Client: Which surface of the target, a resolvase protein from Bacillota, does my nanobody cover?

Target sequence: MSSVKFGYMRVSTFDQNLDRQEQQLKEVGCEQIFYEKITGTKRDRPELNRMLEFLRPGDTVIVTDLTRLSCSTKDLLEITELIATKGAHLQSLKES

Starting nanobody: EVQLVESGGGLVQAGGSLRLSCVASGIDISTSAMAWYRQPPGNERDWVATIVRGTTRYADSVKGRFTVSRDNAKNTLYLQMNSLEPEDTATYYCWDNRNLIWGQGTLVTVSS

The predicted pose of the binder on its target:
């Protein structure tokens, strides 16, 4: 069974660290990277939802820091629970 | 020198079919998560389909009518589009989630 490391990036129009996030995720072995550019409402994250639909047991979701997933504690807990329900793991490079 | 090039677009009558190709050069897409997006005239780019490890997912608006496949020997991603509707009119783009690159697009026009 081949597990996959999925990187997830979220950037705003003001965030100039896109290349740095990409480089960090590549360095830890992310094979596929999904990203969201913040436009309109910040609650709509179609790329995150799409990535989560492909998760299999043993996969890992990697972000550079947890704020890339959400700034809301409630939303972050929901995302973390969904990842765990799929048998996958969440890793944050800053918080780990 | 690294690029994705879409082709196969054109004018087609409603109910017809087209097959789009996305040929990669300078990179190997055989292990990449790959996607198709489309941009209708005057609108934002919308997700169409994604393939990861051979599992495919489709937007609700195209499910049952469109099929993604790839030919690793030709380093090519395909989108088979059947039962085309005027609402499918758009420029179609290929996306590589591993290398984070877009193709240049191929225009599909579906006439009624």
């Amino acid at each position: 069974m081949s597990s996959v490391k999925f990187g997830y990036m979220r950037v705003s129009t003001f965030d100039q660290n896109l290349d740095r996030q990409e480089q960090q995720l590549k360095e830890v072995g992310c094979e596929q990277i999904f990203y969201e550019k913040i436009t309109g409402t910040k609650r709509d994250r179609p790329e995150l939802n799409r990535m989560l639909e492909f998760l299999r047991p043993g996969d890992t979701v990697i972000v550079t820091d947890l704020t890339r997933l959400s700034c809301s504690t409630k939303d972050l807990l929901e995302i973390t629970e969904l990842i765990a329900t799929k048998g996958a793991h969440l890793q944050s490079l800053k918080e780990s | 020198e690294v690029q994705l090039v879409e082709s196969g677009g054109g004018l087609v009558q409603a109910g017809g079919s087209l097959r789009l190709s996305c040929v990669a050069s300078g990179i190997d897409i055989s292990t990449s998560a790959m996607a198709w997006y489309r941009q209708p005239p005057g609108n934002e780019r919308d997700w169409v389909a994604t393939i990861v490890r051979g599992t495919t997912r489709y937007a609700d608006s195209v499910k049952g009518r469109f099929t993604v496949s790839r030919d690793n020997a030709k380093n090519t991603l395909y989108l088979q589009m059947n039962s085309l509707e005027p609402e499918d009119t758009a420029t179609y783009y290929c996306w590589d989630n591993r290398n984070l690159i877009w193709g240049q697009g191929t225009l599909v026009t579906v006439s009624s």

Consultant: It covers a patch of strands, including target F6 and Q32 to Y35, along with the helices bearing E22 and E47 to F54 and the loop holding R56 and D59. Numbering is sequential along each chain, not by an antibody scheme. All structures and outcomes here are computed rather than measured, so real binding may differ.

Client: The first candidate changes R to H at position 53, R to Y at 57 and L to N at 100. How does it fare?

Consultant: It ranks far lower than the start, which remains the incumbent. In the starting design, CDR2 residues R53 and R57 form salt bridges with target D59 and E53 respectively, while CDR3 residue L100 rests against target E22 and I33. The candidate has no reliable placement, and the blame cannot be divided among its substitutions.

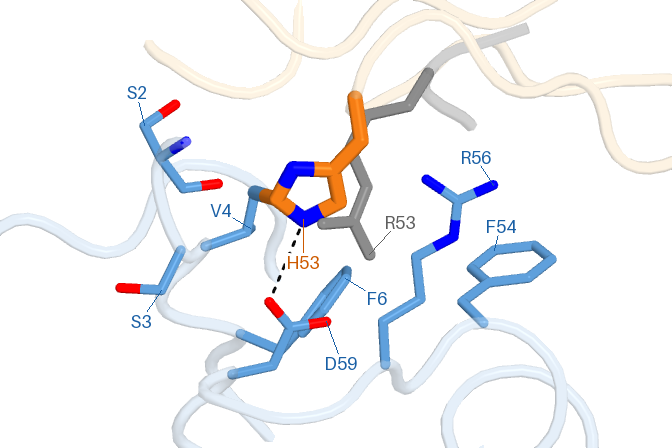
R to H at position 53 near target V4, F54, R56 and D59, with the old side chain gray, the new one orange and target residues blue. Throughout, dashed lines are the polar contacts of just the one model drawn; the description keeps to bonds found in a majority of the models.

Client: What about R to Y at position 98, in CDR3?

Consultant: The calculation favors it, and it becomes the incumbent. The arginine only grazes target K26, E31 and Q32. Tyrosine lies against K26 and E31 and makes a backbone hydrogen bond with K26. A neutral ring plausibly suits the lysine's hydrocarbon stretch better than another positive charge does.

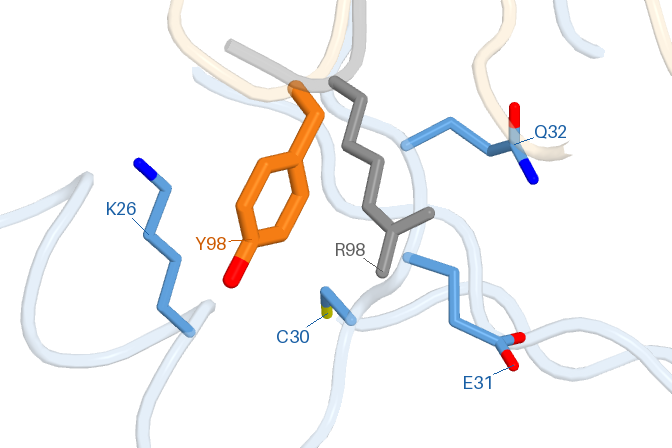
R to Y at position 98, with target K26, E31 and Q32.

Client: And Y to E at the same position?

Consultant: Predicted affinity falls sharply, so tyrosine stays. No dependable arrangement emerges to replace the ring's contacts with target K26 and E31. Glutamate might seem a partner for the lysine, but it gives up the flat packing surface and may be repelled by E31.

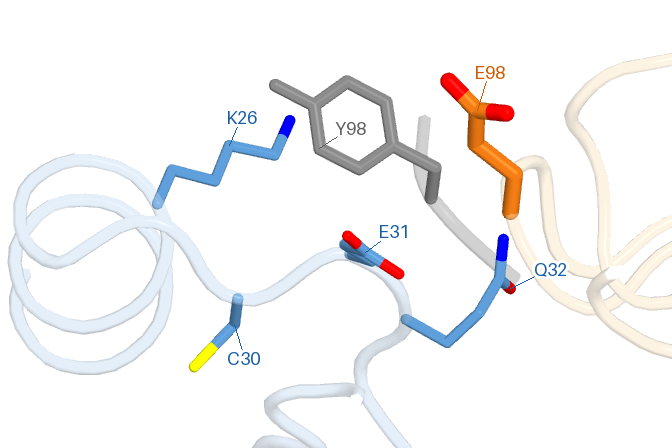
Y to E at position 98, with target K26 and E31.

Client: Next is T to V at position 55, in CDR2.

Consultant: The ranking is essentially unchanged, and the incumbent stands. Threonine touches target F54 and hydrogen-bonds to target R56. Valine, similar in shape but lacking the hydroxyl, merely brushes both, which suggests that this hydrogen bond contributes little.

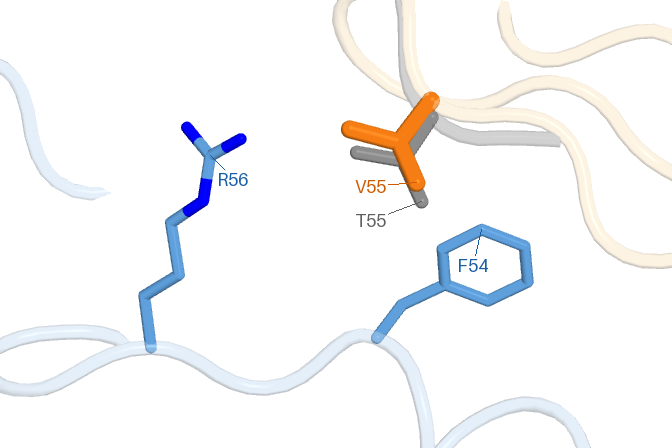
T to V at position 55, with target F54 and R56.

Client: What does N to F at position 97, in CDR3, do?

Consultant: This candidate is predicted to bind more tightly and takes over as incumbent. Asparagine hydrogen-bonds to the backbone of target I33, including a main-chain pairing. Phenylalanine keeps that pairing and adds packing against target Q32 and F34, so the gain probably comes from covering the strand with an aromatic ring. Binder T31 also picks up a backbone hydrogen bond to Q32, while binder R57 loses one to target E53.

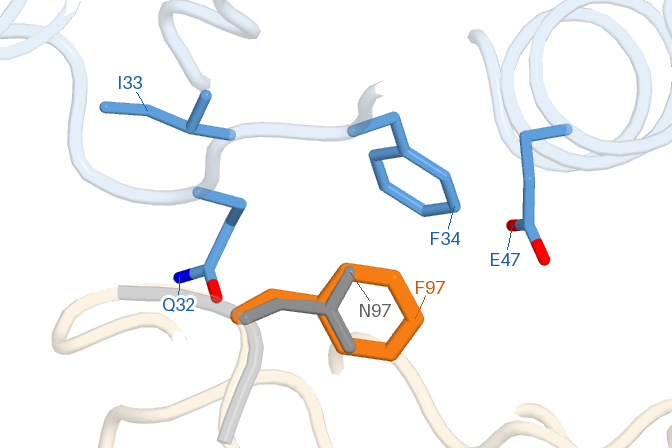
N to F at position 97, with target Q32, I33 and F34.

Client: Suppose we combine V to I at position 52, F to D at 97 and L to F at 100.

Consultant: The combination underperforms badly in silico and is dropped. In the incumbent, CDR2 residue V52 sits against target F6 and F54, F97 covers target Q32 and F34, and L100 meets target E22 and I33. The candidate cannot be placed with confidence. Putting a charge beside F34 is suspect, but this comparison does not isolate it.

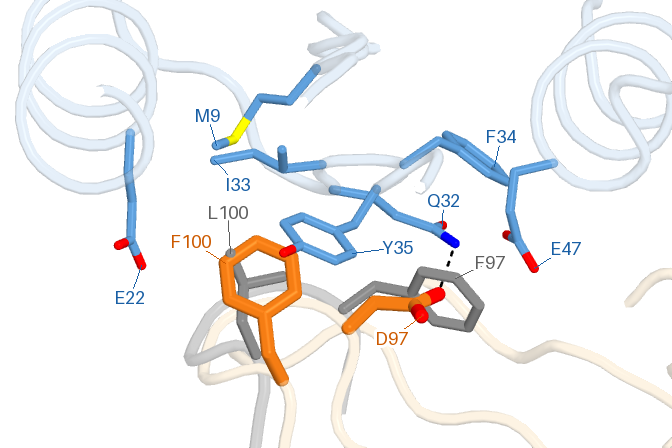
F to D at position 97 and L to F at 100, with target E22, I33, F34 and Y35.

Client: How about N to V at position 99, in CDR3?

Consultant: It is strongly disfavored by the calculation, so the incumbent holds. Asparagine only skims target E22 and K26, and valine finds no stable contact. The whole nanobody shifts, losing the backbone hydrogen bonds from its A33 to target Q32 and from its R53 to target F54. The slight original contacts do not explain so large an effect.

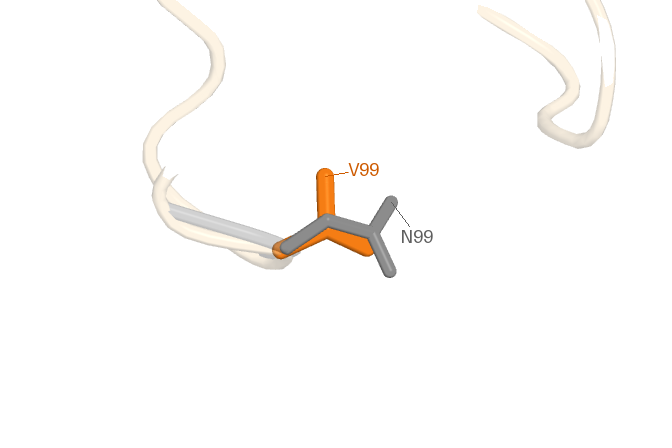
N to V at position 99, with the old binder laid onto the new pose and no target residue near enough to draw.

Client: And S to M at position 32, in CDR1?

Consultant: It ranks about level with the incumbent and is not kept. Serine hardly reaches target Q32, and methionine makes no lasting contact. Neighboring binder T31 loses its backbone hydrogen bond to Q32, apparently at little cost.

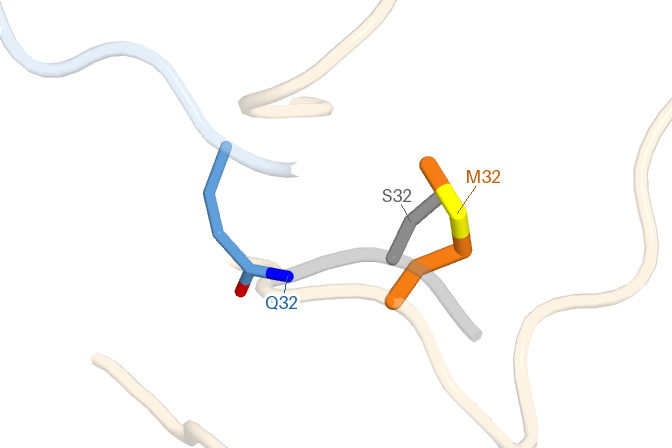
S to M at position 32, with target Q32.

Client: What happens with F to D at position 97 alone?

Consultant: Predicted affinity drops steeply, and phenylalanine stays. The ring's packing against target Q32 and F34 gives way to no trustworthy placement at all. Since the similarly sized asparagine is tolerated, the negative charge is a likely problem, perhaps because target E47 is nearby.

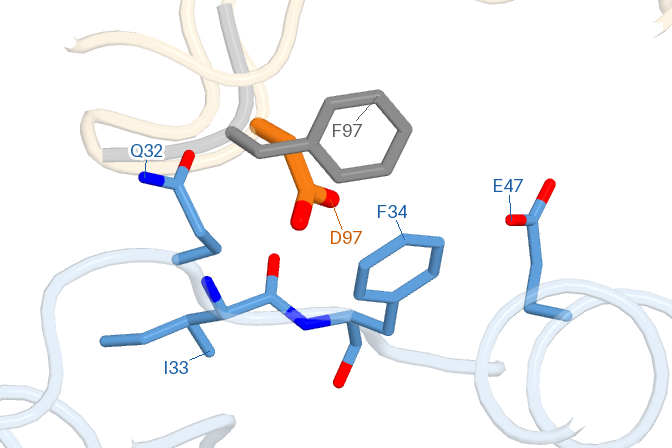
F to D at position 97, laid onto the earlier pose, with target Q32, F34 and E47.

Client: Then N to E at position 99?

Consultant: That ranks far lower and is set aside. Instead of brushing target E22 and K26, the residue now faintly touches target M1, and binder T31 loses its hydrogen bond to target Q32. Repulsion from E22 could contribute, but neutral valine also does poorly here, so charge is not a full explanation.

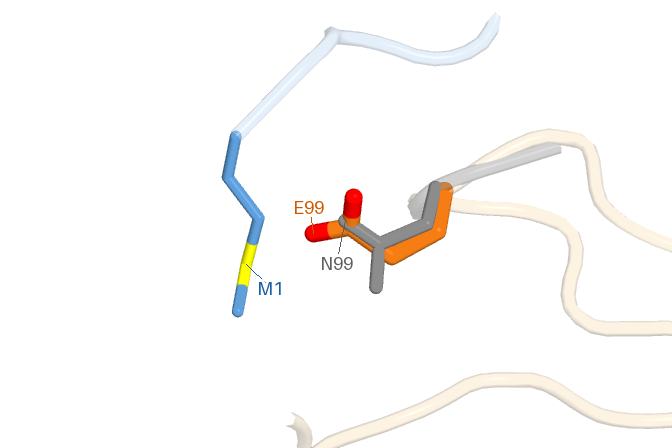
N to E at position 99, with the old binder laid onto the new pose, beside target M1.

Client: Now take S to M at position 32, V to L at 52 and N to V at 99 together.

Consultant: The calculation sees little difference, so the incumbent remains. Leucine covers target F6 and F54 just as valine does, and positions 32 and 99 keep their marginal contacts, though binder T31 loses its hydrogen bond. V99, so costly alone, is tolerated in this company, for reasons the contacts do not reveal.

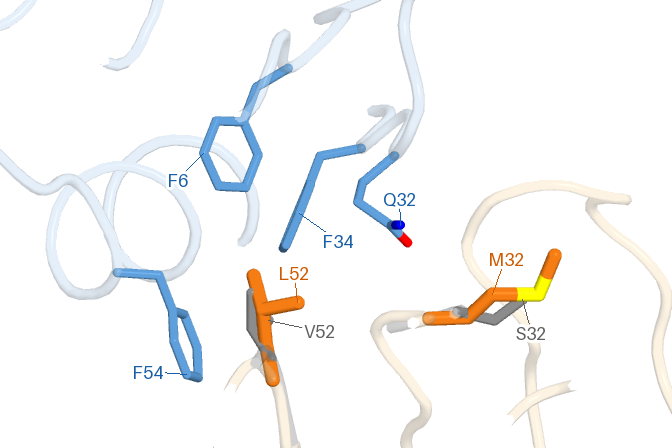
V to L at position 52 and S to M at 32, with target F6, Q32 and F54.

Client: What of R to L at position 57, W to I at 95 and F to Q at 97?

Consultant: This set is predicted to bind much more weakly and is not carried forward. L57 reaches target E53 as well as F54, but CDR3 loses much of its hold. I95 gives up the tryptophan's contact with target Y35, and Q97 trades the strand contacts for a hydrogen bond to target E47. Binder Y98 loses its hydrogen bond to target K26, and binder L100 leaves target I33. Those losses probably dominate, though no single substitution can be blamed.

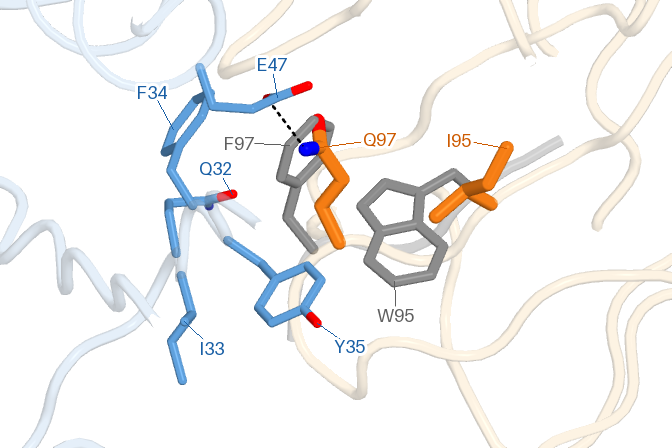
F to Q at position 97 and W to I at 95, with target F34, Y35 and E47.

Client: How does F to I at position 97 compare?

Consultant: It underperforms by a wide margin in silico, leaving phenylalanine in place. No convincing complex is predicted, so greasiness alone seems insufficient. Isoleucine branches close to the backbone, unlike asparagine or phenylalanine, and may disturb the pairing with target I33 while offering no ring to target F34.

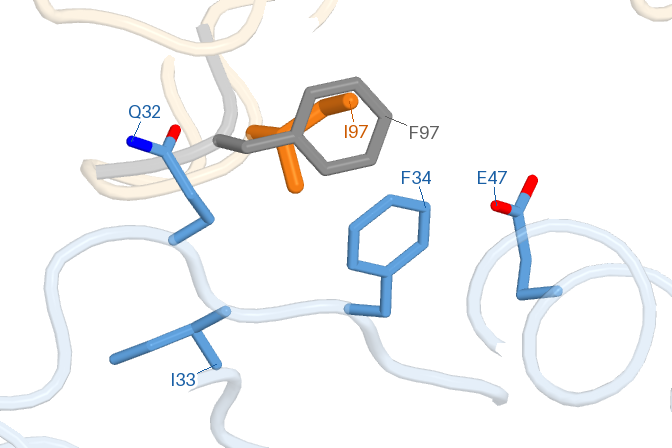
F to I at position 97, laid onto the earlier pose, with target Q32, I33 and F34.

Client: And N to W at position 99?

Consultant: Predicted affinity holds about steady, and the incumbent is retained. Tryptophan only grazes target K26, where asparagine grazes both E22 and K26, and binder R57 gains contact with target E53. There seems to be room for a large residue here, but little for it to grip.

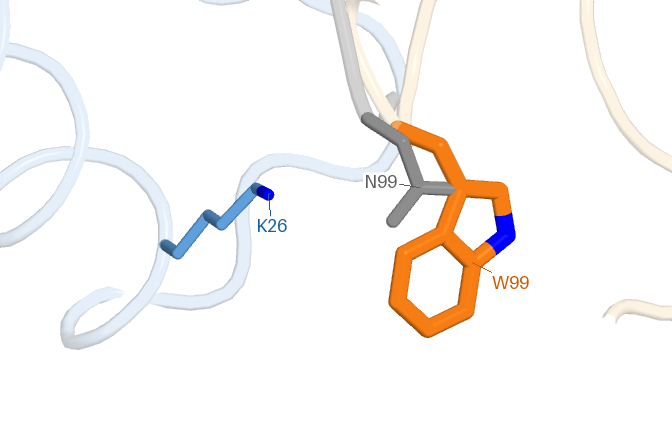
N to W at position 99, with target K26.

Client: What about A to H at position 33, in CDR1?

Consultant: The calculation disfavors it heavily, so alanine stays. That small residue sits against target Q32 and makes a backbone hydrogen bond with it. With histidine the placement becomes uncertain, probably because a ring is too bulky for such a close approach.

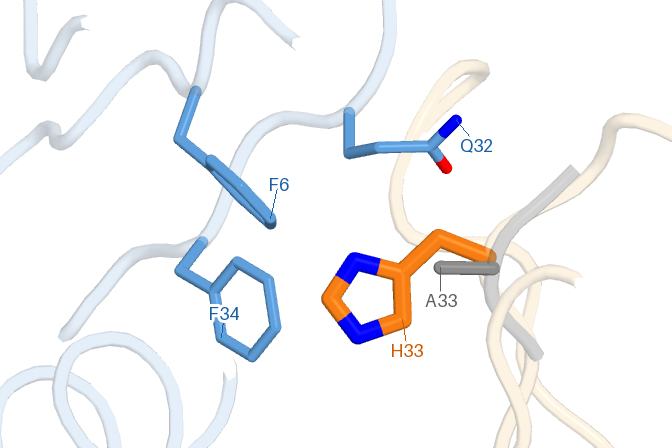
A to H at position 33, laid onto the earlier pose, with target F6, Q32 and F34.

Client: Consider W to L at position 95 by itself.

Consultant: It ranks far below the incumbent and is discarded. Tryptophan leans on target Y35, whereas leucine yields no well-defined complex. The smaller side chain may fail to reach that tyrosine, or may support CDR3 less well.

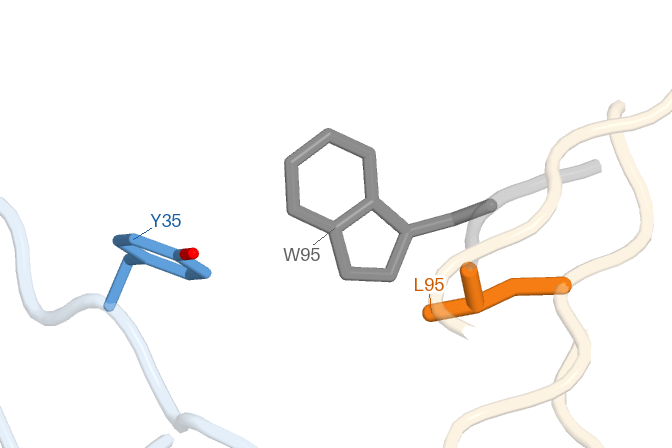
W to L at position 95, with target Y35.

Client: What about S to M at position 32, R to L at 57 and N to V at 99?

Consultant: This candidate outperforms the incumbent in silico and replaces it, with all three substitutions carried forward. R57 touches only target F54 at this stage, whereas leucine nestles against R50, E53 and F54 along the helix. M32 has no consistent contact, V99 still skims target E22 and K26, and binder T31 loses its hydrogen bond. Because M32 and V99 bring no gain alongside L52, leucine 57 is the likeliest contributor, although it is never tested alone.

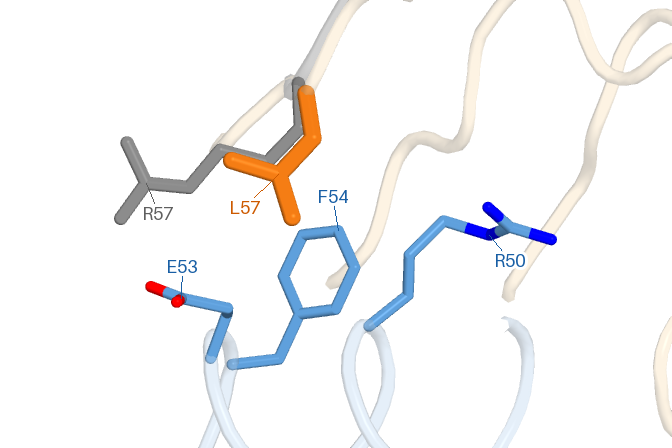
R to L at position 57, with target R50, E53 and F54.

Client: And L to F at position 57?

Consultant: Predicted affinity falls, so leucine is kept. Phenylalanine retains target F54 but loses R50 and E53. Binder T55 swaps its F54 contact for a hydrogen bond to target R56, and binder R53 gains contact with target F6, evidently without compensating. The rigid ring probably fits the helix surface less well.

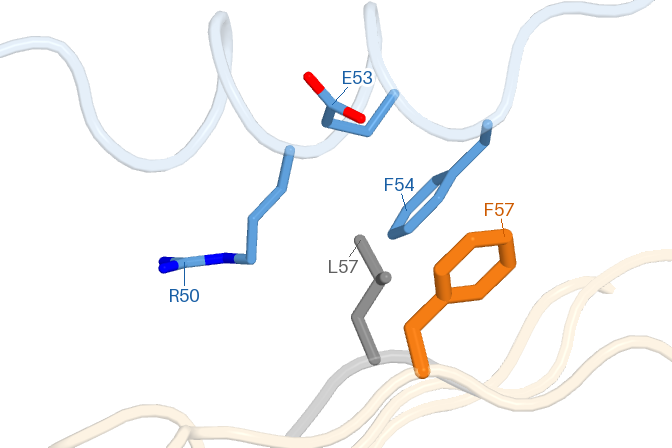
L to F at position 57, with target R50, E53 and F54.

Client: What does R to N at position 53 do?

Consultant: It is predicted to bind far more weakly, and arginine stays. R53 lies against target V4 and R56, hydrogen-bonds to the backbone of F54 and forms a salt bridge with D59, despite the like charge of R56 nearby. Asparagine leaves the complex without a credible arrangement, presumably because it lacks both the reach and the charge.

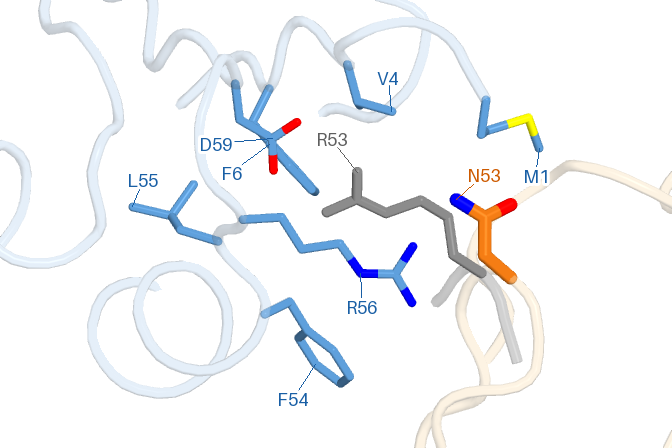
R to N at position 53, laid onto the earlier pose, with target V4, F54, R56 and D59.

Client: Which design comes out on top?

Consultant: The one with S to M at position 32, R to L at 57, N to F at 97, R to Y at 98 and N to V at 99. It ranks far higher than the start, and its interface is predicted with confidence.

Final nanobody: EVQLVESGGGLVQAGGSLRLSCVASGIDISTMAMAWYRQPPGNERDWVATIVRGTTLYADSVKGRFTVSRDNAKNTLYLQMNSLEPEDTATYYCWDFYVLIWGQGTLVTVSS

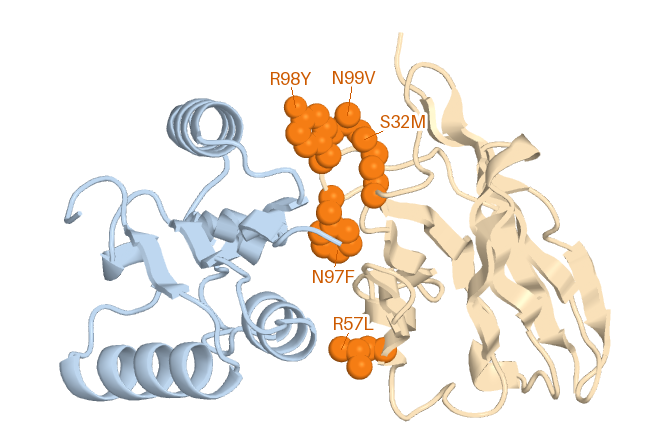
The final complex, with the target pale blue, the binder pale orange and side chains that differ from the start as orange spheres.

Client: So what does this target want from a binder?

Consultant: The predictions favor aromatic residues in CDR3: W95 against target Y35, F97 over target Q32 and F34 with its backbone paired to I33, and Y98 against target K26 and E31. In CDR2 they favor long, positive R53 for target D59, valine or leucine at 52 for target F6 and F54, and probably leucine at 57 along the helix. Binder position 33 is best kept small. Framework Y37 and W47 meet target E47 and R50, but are not varied.

Binder positions 32 and 55 tolerate the substitutions tried, while 99 depends on context. The predictions argue against acidic residues at 97, 98 and 99, aliphatic replacements for the rings at 95 and 97, phenylalanine at 57, added bulk at 33 and a short, neutral residue at 53.